The target was D-ribose pyranase.

Target sequence: MKKSGILNKEICNLIGSMGHTDLLVISDSGLPIASDRYRIDVSIVGGKPGVFDVLDPVLEELEVEKVIFSEEMKTVSPKCLEETLKHLPEGIEVEFVPHVKFKELTNTQSKGVIRTGEQIPYSSIILVGGVTY

Starting nanobody, numbered sequentially along the chain: DVQLVESGGGLVQAGGSLGLSCAASGTIRRVFFTGWYRQAPGKQREMVATSNGEGKTMYADSAKGRFTISRDNAKNTVYLQMNSLKPEDTAVYYCNYLIELGPTTLRLYWGQGTQVTVSS

This is the structural model for those sequences.
């Protein structure tokens, strides 16, 4: 059996397929996900797992150069934004886009979407793949 | 580029006070967000106090009434005044800054940490 790190085989597959500037989305439970996206649904019930339960292991294994949030997060869920920042590495770029653009990026450009049980509004995160070299 | 340096940590008796500072050096544009976080051995990093670009502050419940965040924009420095210190406040304290790079783009910077030890 796998000794450590992410056990979910579909999440491992998604991380292993990520190249520079590819998009990986960690979604709250309500984010619309187009049927042609690689959806990895890990939700169990409302709130379980949370976004950070997925974000932390993913950041341990994926080089990320930028994160994208919905602009509405700044006003609707400011505490969630502040909690998310503590999970992010030194030097990472942060971009805010309108939620309509967030949905467009997710559904036209993402390599995959990991759906969580998270119920905090606008808590979804787009991770932009970086390089290790 | 931007580097952050925390200072002011040290050993203090329970009930005592310490002032932390976090100086940002380099090209500093508009600061969107700054805050103090701490991490005790074997624990996850936690928020202590934050201040946004409009000066609105937030505090963890464990810090309310004892700690005060403040800023000196002329010196690009954020402060944490810690009063009535308890042994459970023992941790490495980190500052961060979220600094504007462009109209929609920011960059997150972390300090290297300063140790605070509160003895009984």
């Amino acid at each position: 059996m796998k000794k450590s790190g992410i056990l979910n085989k579909e999440i491992c597959n998604l991380i292993g397929s990520m190249g520079h500037t590819d998009l990986l989305v960690i979604s709250d439970s309500g984010l619309p996900i187009a049927s042609d996206r690689y959806r990895i649904d890990v939700s169990i019930v409302g709130g379980k797992p949370g976004v950070f339960d997925v974000l932390d292991p993913v950041l341990e294994e994926l080089e990320v150069e930028k994160v994208i949030f919905s602009e509405e997060m700044k006003t609707v869920s400011p505490k969630c934004l502040e909690e998310t920042l503590k999970h992010l590495p030194e030097g990472i770029e942060v971009e805010f886009v309108p939620h309509v653009k967030f949905k467009e990026l997710t559904n036209t450009q993402s390599k995959g979407v990991i759906r969580t049980g998270e119920q905090i509004p606008y808590s979804s995160i787009i991770l932009v793949g970086g390089v290790t070299y | 580029d931007v580097q952050l340096v925390e200072s002011g940590g040290g050993l203090v008796q329970a009930g005592g006070s310490l002032g932390l500072s976090c100086a940002a050096s380099g090209t500093i544009r508009r600061v969107f967000f700054t805050g103090w976080y701490r991490q005790a051995p074997g624990k996850q990093r936690e928020m202590v106090a934050t201040s946004n670009g409009e000066g609105k502050t937030m505090y963890a419940d464990s810090a309310k009434g004892r700690f005060t965040i403040s800023r000196d924009n002329a010196k690009n420095t954020v402060y944490l005044q810690m009063n009535s210190l308890k042994p459970e406040d023992t941790a490495v304290y980190y500052c961060n800054y979220l600094i504007e790079l462009g109209p929609t783009t920011l960059r997150l910077y972390w300090g290297q940490g300063t140790q605070v030890t509160v003895s009984s």

Every structure and binding effect described here was predicted by computation rather than measured.

## Round 1: L108Y

For L108Y, predicted binding was greatly weakened relative to the starting design. In the binder's CDR3, Leu108 had rested against target Leu88 and Ile92 while its backbone hydrogen-bonded to those of target Gly91 and Ile92. With tyrosine, the complex could not be modelled reliably, so poor accommodation of the larger ring was only an inference. Leucine was kept.

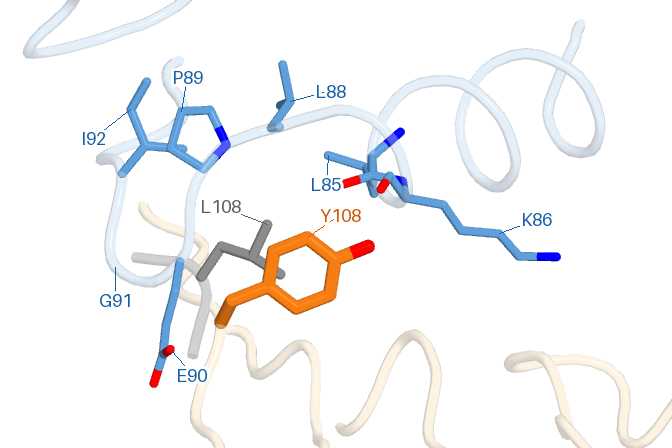
L108Y near target Leu85, Leu88 and Ile92, with the old side chain gray, the new one orange and target residues blue. Each close-up shows one of several predicted models, with close polar atoms joined by dashes; the text follows the consensus of the predictions, so the two can differ.

## Round 2: L101R/L106I

When L101R/L106I was introduced into CDR3, the predicted complex was weaker. Binder Leu101 had touched target Glu93, but arginine found no lasting partner despite its complementary charge. Binder Ile106 kept the backbone hydrogen bond to target Val94, while its side-chain contact shifted from target Phe96 to Val94. Either mutation could have been responsible, and both were dropped.

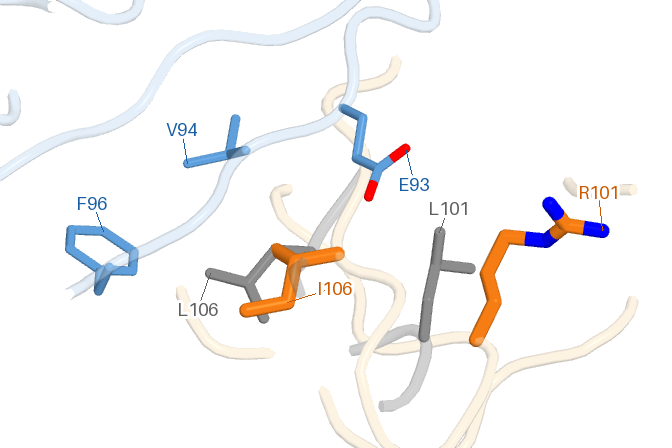
L101R/L106I with target Glu93, Val94 and Phe96.

## Round 3: L106M

Compared with the starting design, L106M produced tighter predicted binding. Like leucine, binder Met106 paired its backbone with target Val94 and lay against target Phe96. Nearby, binder Thr105 moved from target Glu93 to Glu95. The flexible, unbranched methionine may have fitted the aromatic ring better, although the contacts alone did not explain the gain. This variant became the working design.

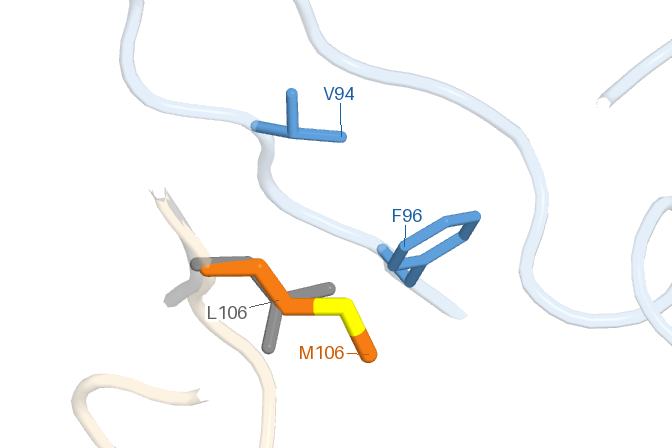
L106M beside target Val94 and Phe96.

## Round 4: F33Y/R107H

Following F33Y/R107H, the target was predicted to be bound far worse than by the working design. In CDR1, Tyr33 preserved phenylalanine's contacts with target Glu82 and Leu85. In CDR3, Arg107 had formed a salt bridge with target Glu93 and a hydrogen bond to the backbone of target Gly91. The shorter, mostly neutral histidine merely touched Glu93. That loss was a plausible cause, but the added hydroxyl at binder position 33 could also have contributed. Neither mutation was kept.

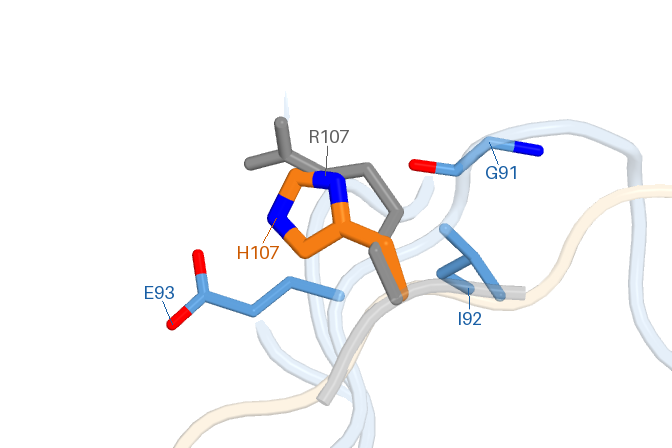
R107H with target Gly91, Ile92 and Glu93.

## Round 5: T104S/T105L

With T104S/T105L, the binder was expected to hold the target much like the working design. In CDR3, Ser104 retained threonine's main-chain hydrogen bond with target Phe96, an interaction that needs no particular side chain. Binder Leu105 reached target Glu93 as well as Glu95, but a hydrocarbon probably had little to offer these acidic residues. Both threonines stayed.

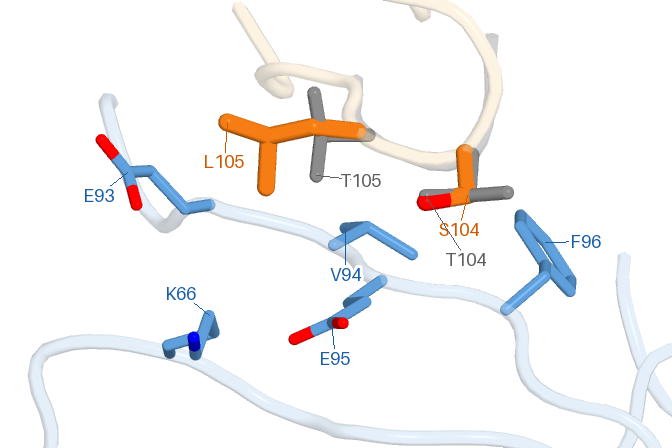
T104S/T105L near target Glu93, Glu95 and Phe96.

## Round 6: L108G

The L108G change severely hurt predicted binding. No dependable arrangement of the complex emerged. Glycine removed the binder side chain that had met target Leu88 and Ile92, and its flexibility may also have loosened the backbone pairing. Together with the tyrosine result, this suggested a need for a hydrophobic group of about leucine's size. The mutation was discarded.

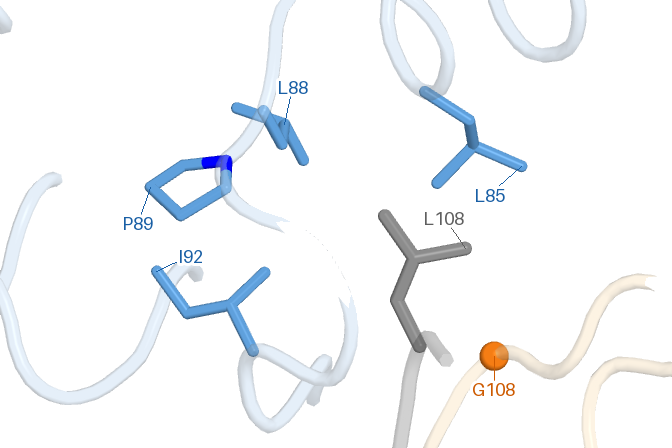
L108G among target Leu85, Leu88, Pro89 and Ile92.

## Round 7: F32I/R107L

For F32I/R107L, the prediction was greatly weakened binding relative to the working design. Phe32 in CDR1 had leaned on target Lys74, and binder Arg107 had made polar contacts with target Gly91 and Glu93 that a leucine side chain cannot supply. The new complex was too uncertain to interpret, leaving the share of each mutation unknown. The pair was set aside.

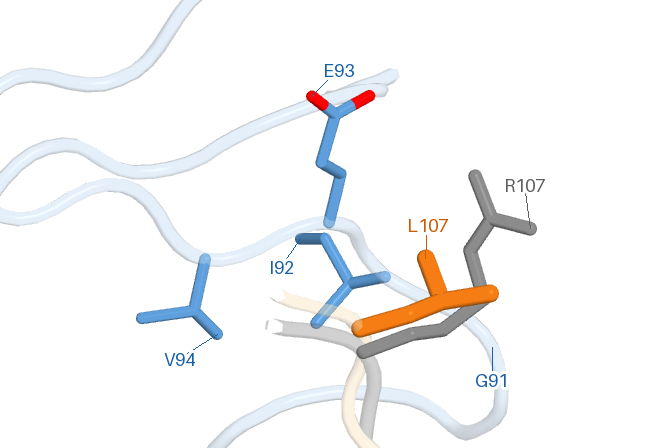
R107L beside target Gly91, Ile92, Glu93 and Val94.

## Round 8: M58R

When M58R was introduced, the modelled complex was tighter. Met58 in CDR2 had touched Glu82 on a target helix without being able to balance its charge. Arginine formed a salt bridge with that glutamate and also lay along target Lys79. Adding a complementary charge on a similarly long side chain probably accounted for the gain. M58R joined L106M in the working design.

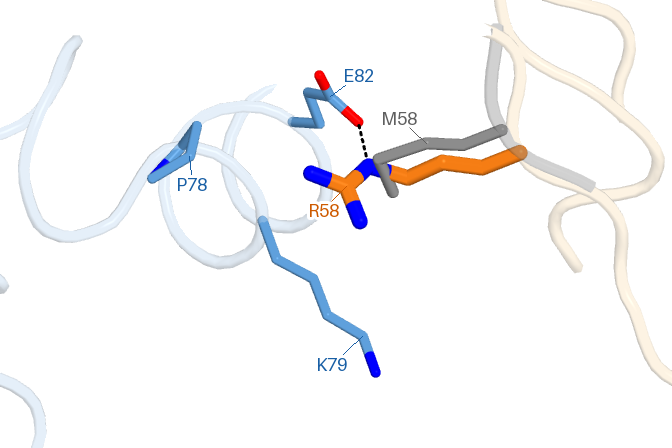
M58R facing target Pro78, Lys79 and Glu82.

## Round 9: T105L/Y109R

Compared with the working design, T105L/Y109R produced roughly equivalent predicted binding. Binder Leu105 again spanned target Glu93 and Glu95. Further along CDR3, Tyr109 had only grazed target Glu90, whereas arginine formed a salt bridge with it. Meanwhile, binder Arg107 lost its hydrogen bond to target Gly91. These effects may have cancelled, or the new bridge may have been worth little. Neither mutation was carried forward.

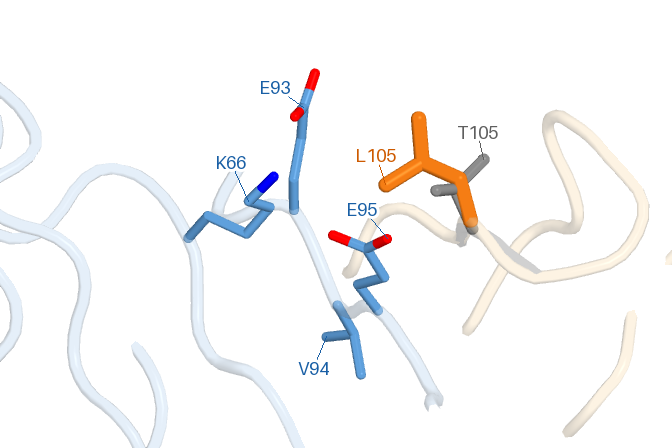
T105L near target Lys66, Glu93, Val94 and Glu95.

## Round 10: F32E/G102T

Following F32E/G102T, the target was predicted to be bound better than by the working design. In CDR1, Glu32 replaced an aromatic contact with target Lys74 by a salt bridge. Position 102 in CDR3 had no stable contact as either glycine or threonine. In the binder's framework, Tyr37 gained a hydrogen bond to the backbone of target Glu82, and the backbone of Arg45 gained one to target Lys86, although binder Thr104 lost its bond to target Phe96.

The new charge pair was an appealing explanation, but neither mutation was tested alone. Both entered the working design.

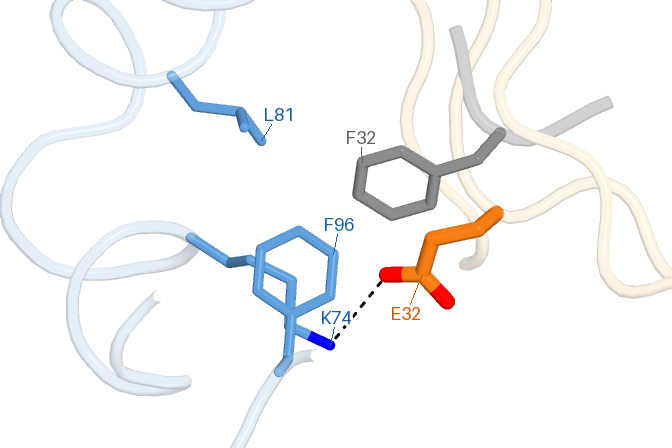
F32E with target Lys74, Leu81 and Phe96.

## Round 11: N52D

With N52D, the binder was expected to hold the target about as tightly as the working design. Neither asparagine nor aspartate at this CDR2 position made a persistent contact, so the added negative charge presumably had no close partner to attract or repel. Asparagine was retained.

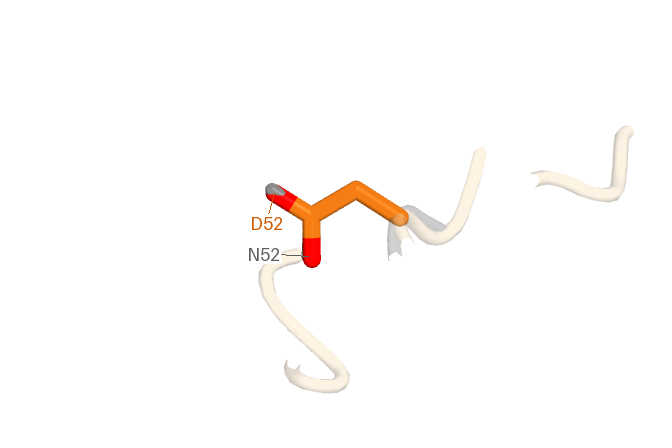
N52D, with no target residue close enough to be drawn.

## Round 12: Y109Q

The Y109Q change hurt predicted binding. Glutamine, like tyrosine, only brushed target Glu90, so the direct contacts did not explain the result. Next door, binder Arg107 lost its hydrogen bond to target Gly91 and its contact with target Ile92, while other CDR3 residues gained contacts. An indirect effect on the loop's shape was possible. Tyrosine stayed.

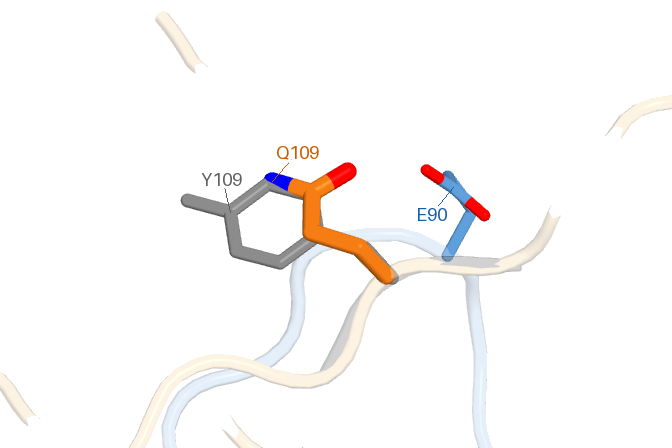
Y109Q near target Glu90.

## Round 13: T105S/R107T

For T105S/R107T, computed binding was weakened relative to the working design. Binder Ser105 hydrogen-bonded to target Glu93, which threonine had simply touched. Binder Thr107 sat against target Gly91 but lacked arginine's hydrogen bond to that backbone and its contact with target Ile92. Arg107 had no salt bridge to target Glu93 in this working design, so any cost of replacing it may have involved reach and hydrogen bonding. The effects were not separated, and both mutations were dropped.

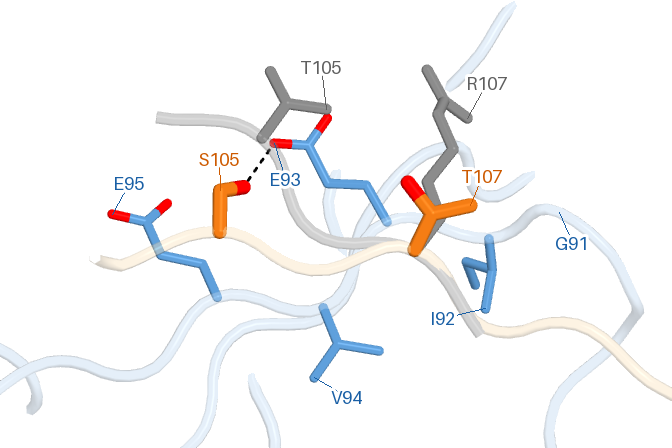
T105S/R107T along the target strand from Gly91 to Glu95.

## Round 14: M106Y

When M106Y was introduced, the predicted complex was weaker. Binder Tyr106 preserved the backbone bond to target Val94 and the contact with target Phe96. Elsewhere, binder Arg107 regained its salt bridge with target Glu93 but left target Ile92, and framework residues Tyr37 and Met47 no longer pressed against target Glu82. The rigid ring may have shifted how the binder was seated. Methionine was kept.

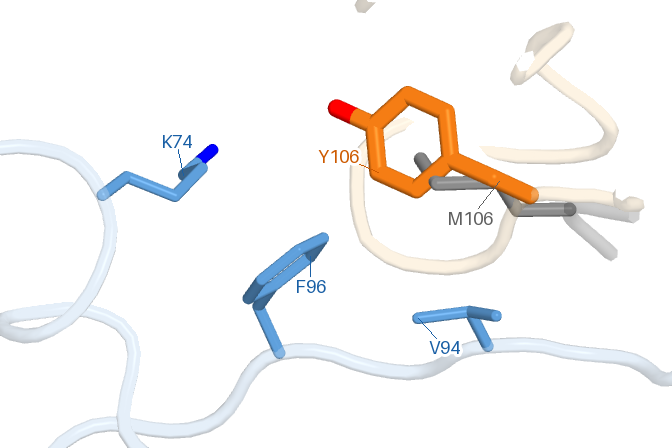
M106Y with target Lys74, Val94 and Phe96.

## Round 15: R58Y

Compared with the working design, R58Y produced much looser predicted binding. Tyrosine still met target Pro78 and Glu82, but the salt bridge to Glu82 and the contact with target Lys79 disappeared. Binder Tyr37 and Met47 also lost their close fit against that glutamate. With both methionine and tyrosine faring worse than arginine, positive charge appeared important here, and Arg58 stayed in the binder.

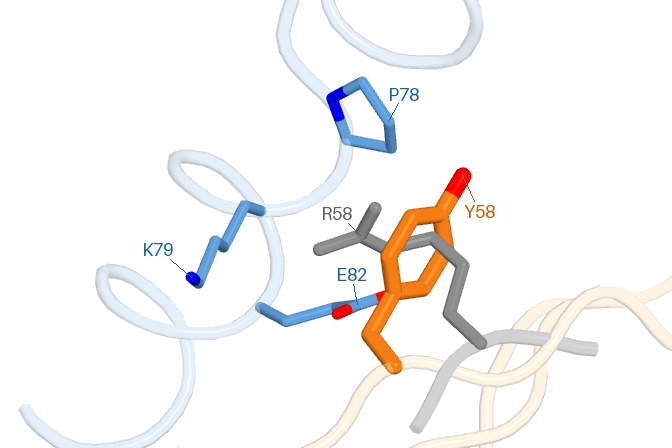
R58Y facing target Pro78, Lys79 and Glu82.

## Round 16: L108Y

Following L108Y, now made in the updated working design, the target was predicted to be bound far worse. This time the complex could be interpreted. Binder Tyr108 kept the backbone pairing with target Gly91 and Ile92, still touched target Leu85 and added a hydrogen bond to its backbone. However, leucine's hydrophobic contacts with target Leu88 and Ile92 were gone, and binder Tyr37 and Met47 disengaged from target Glu82. The extra hydrogen bond apparently could not make up for a poorer fit, and leucine remained.

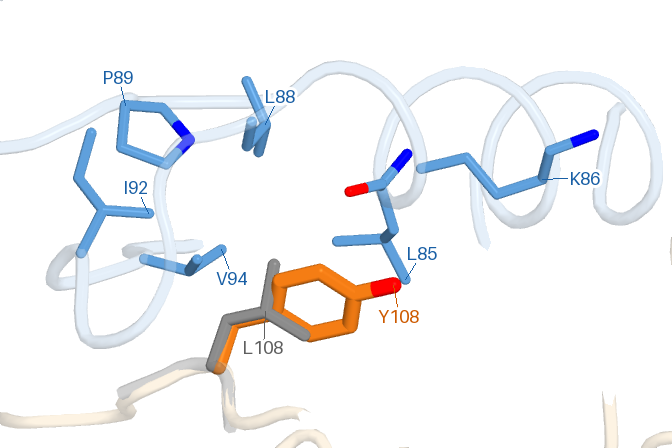
L108Y among target Leu85, Leu88, Ile92 and Val94.

## Round 17: F33L

With F33L, the binder was expected to hold the target much as the working design did. Phe33 in CDR1 had covered target Leu81, Glu82 and Leu85, whereas leucine reached only Leu81. Framework Trp110 picked up a contact with target Leu85, perhaps compensating for the smaller side chain. The mutation was not adopted.

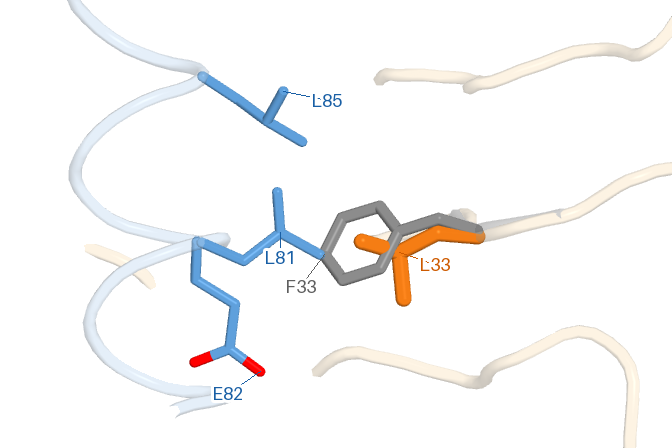
F33L beside target Leu81, Glu82 and Leu85.

## Round 18: N52D/E100Y

The N52D/E100Y change was about neutral for predicted binding. Neither position 52 in CDR2 nor position 100 in CDR3 engaged the target consistently, before or after. Contacts added elsewhere, including binder Met106 with target Val94 and binder Trp110 with target Leu85, brought no evident benefit. The working design was left as it was.

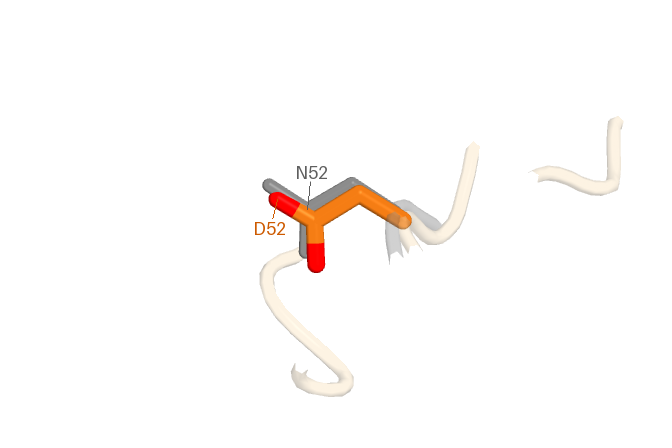
N52D, with no target residue near enough to appear.

## The final design

The best design was the one reached in round 10, carrying F32E/M58R/G102T/L106M. Its predicted binding was far better than that of the starting nanobody, and its interface was modelled with confidence.

Final sequence: DVQLVESGGGLVQAGGSLGLSCAASGTIRRVEFTGWYRQAPGKQREMVATSNGEGKTRYADSAKGRFTISRDNAKNTVYLQMNSLKPEDTAVYYCNYLIELTPTTMRLYWGQGTQVTVSS

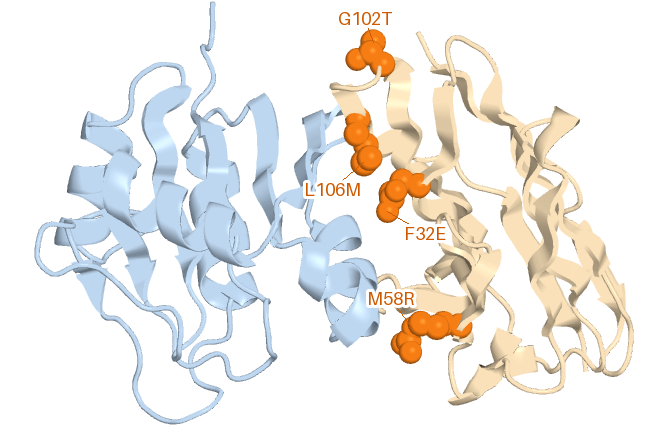
The whole final complex, with the target pale blue, the binder pale orange and side chains that differ from the start as orange spheres.

## What the predictions favored

The predictions favored a CDR3 that paired its backbone with target Gly91, Ile92 and Val94 through binder positions 106 and 108. Position 108 called for leucine against target Leu85, Leu88 and Ile92, with both glycine and tyrosine very costly. At position 106, beside target Phe96, flexible methionine did better than leucine or tyrosine. Between them, arginine was the safest choice at 107, since every replacement fared worse, although always alongside another mutation.

Around this core, the predictions favored complementary charges: binder Arg58 against target Glu82 and, less certainly because it arrived with G102T, binder Glu32 against target Lys74. Binder position 33 accepted either phenylalanine or leucine against the target helix. Binder Tyr37, Arg45, Met47, Thr50 and Trp110 supported the interface around target Glu82, Lys86 and Glu90, but were never varied.

The changes to avoid were those that altered the size of binder Leu108, removed the charge of Arg58, shortened Arg107 or put glutamine at 109. The substitutions tried at binder positions 52, 100, 104 and 105 offered no predicted gain, and a new hydrogen bond or salt bridge was not enough by itself to improve predicted binding.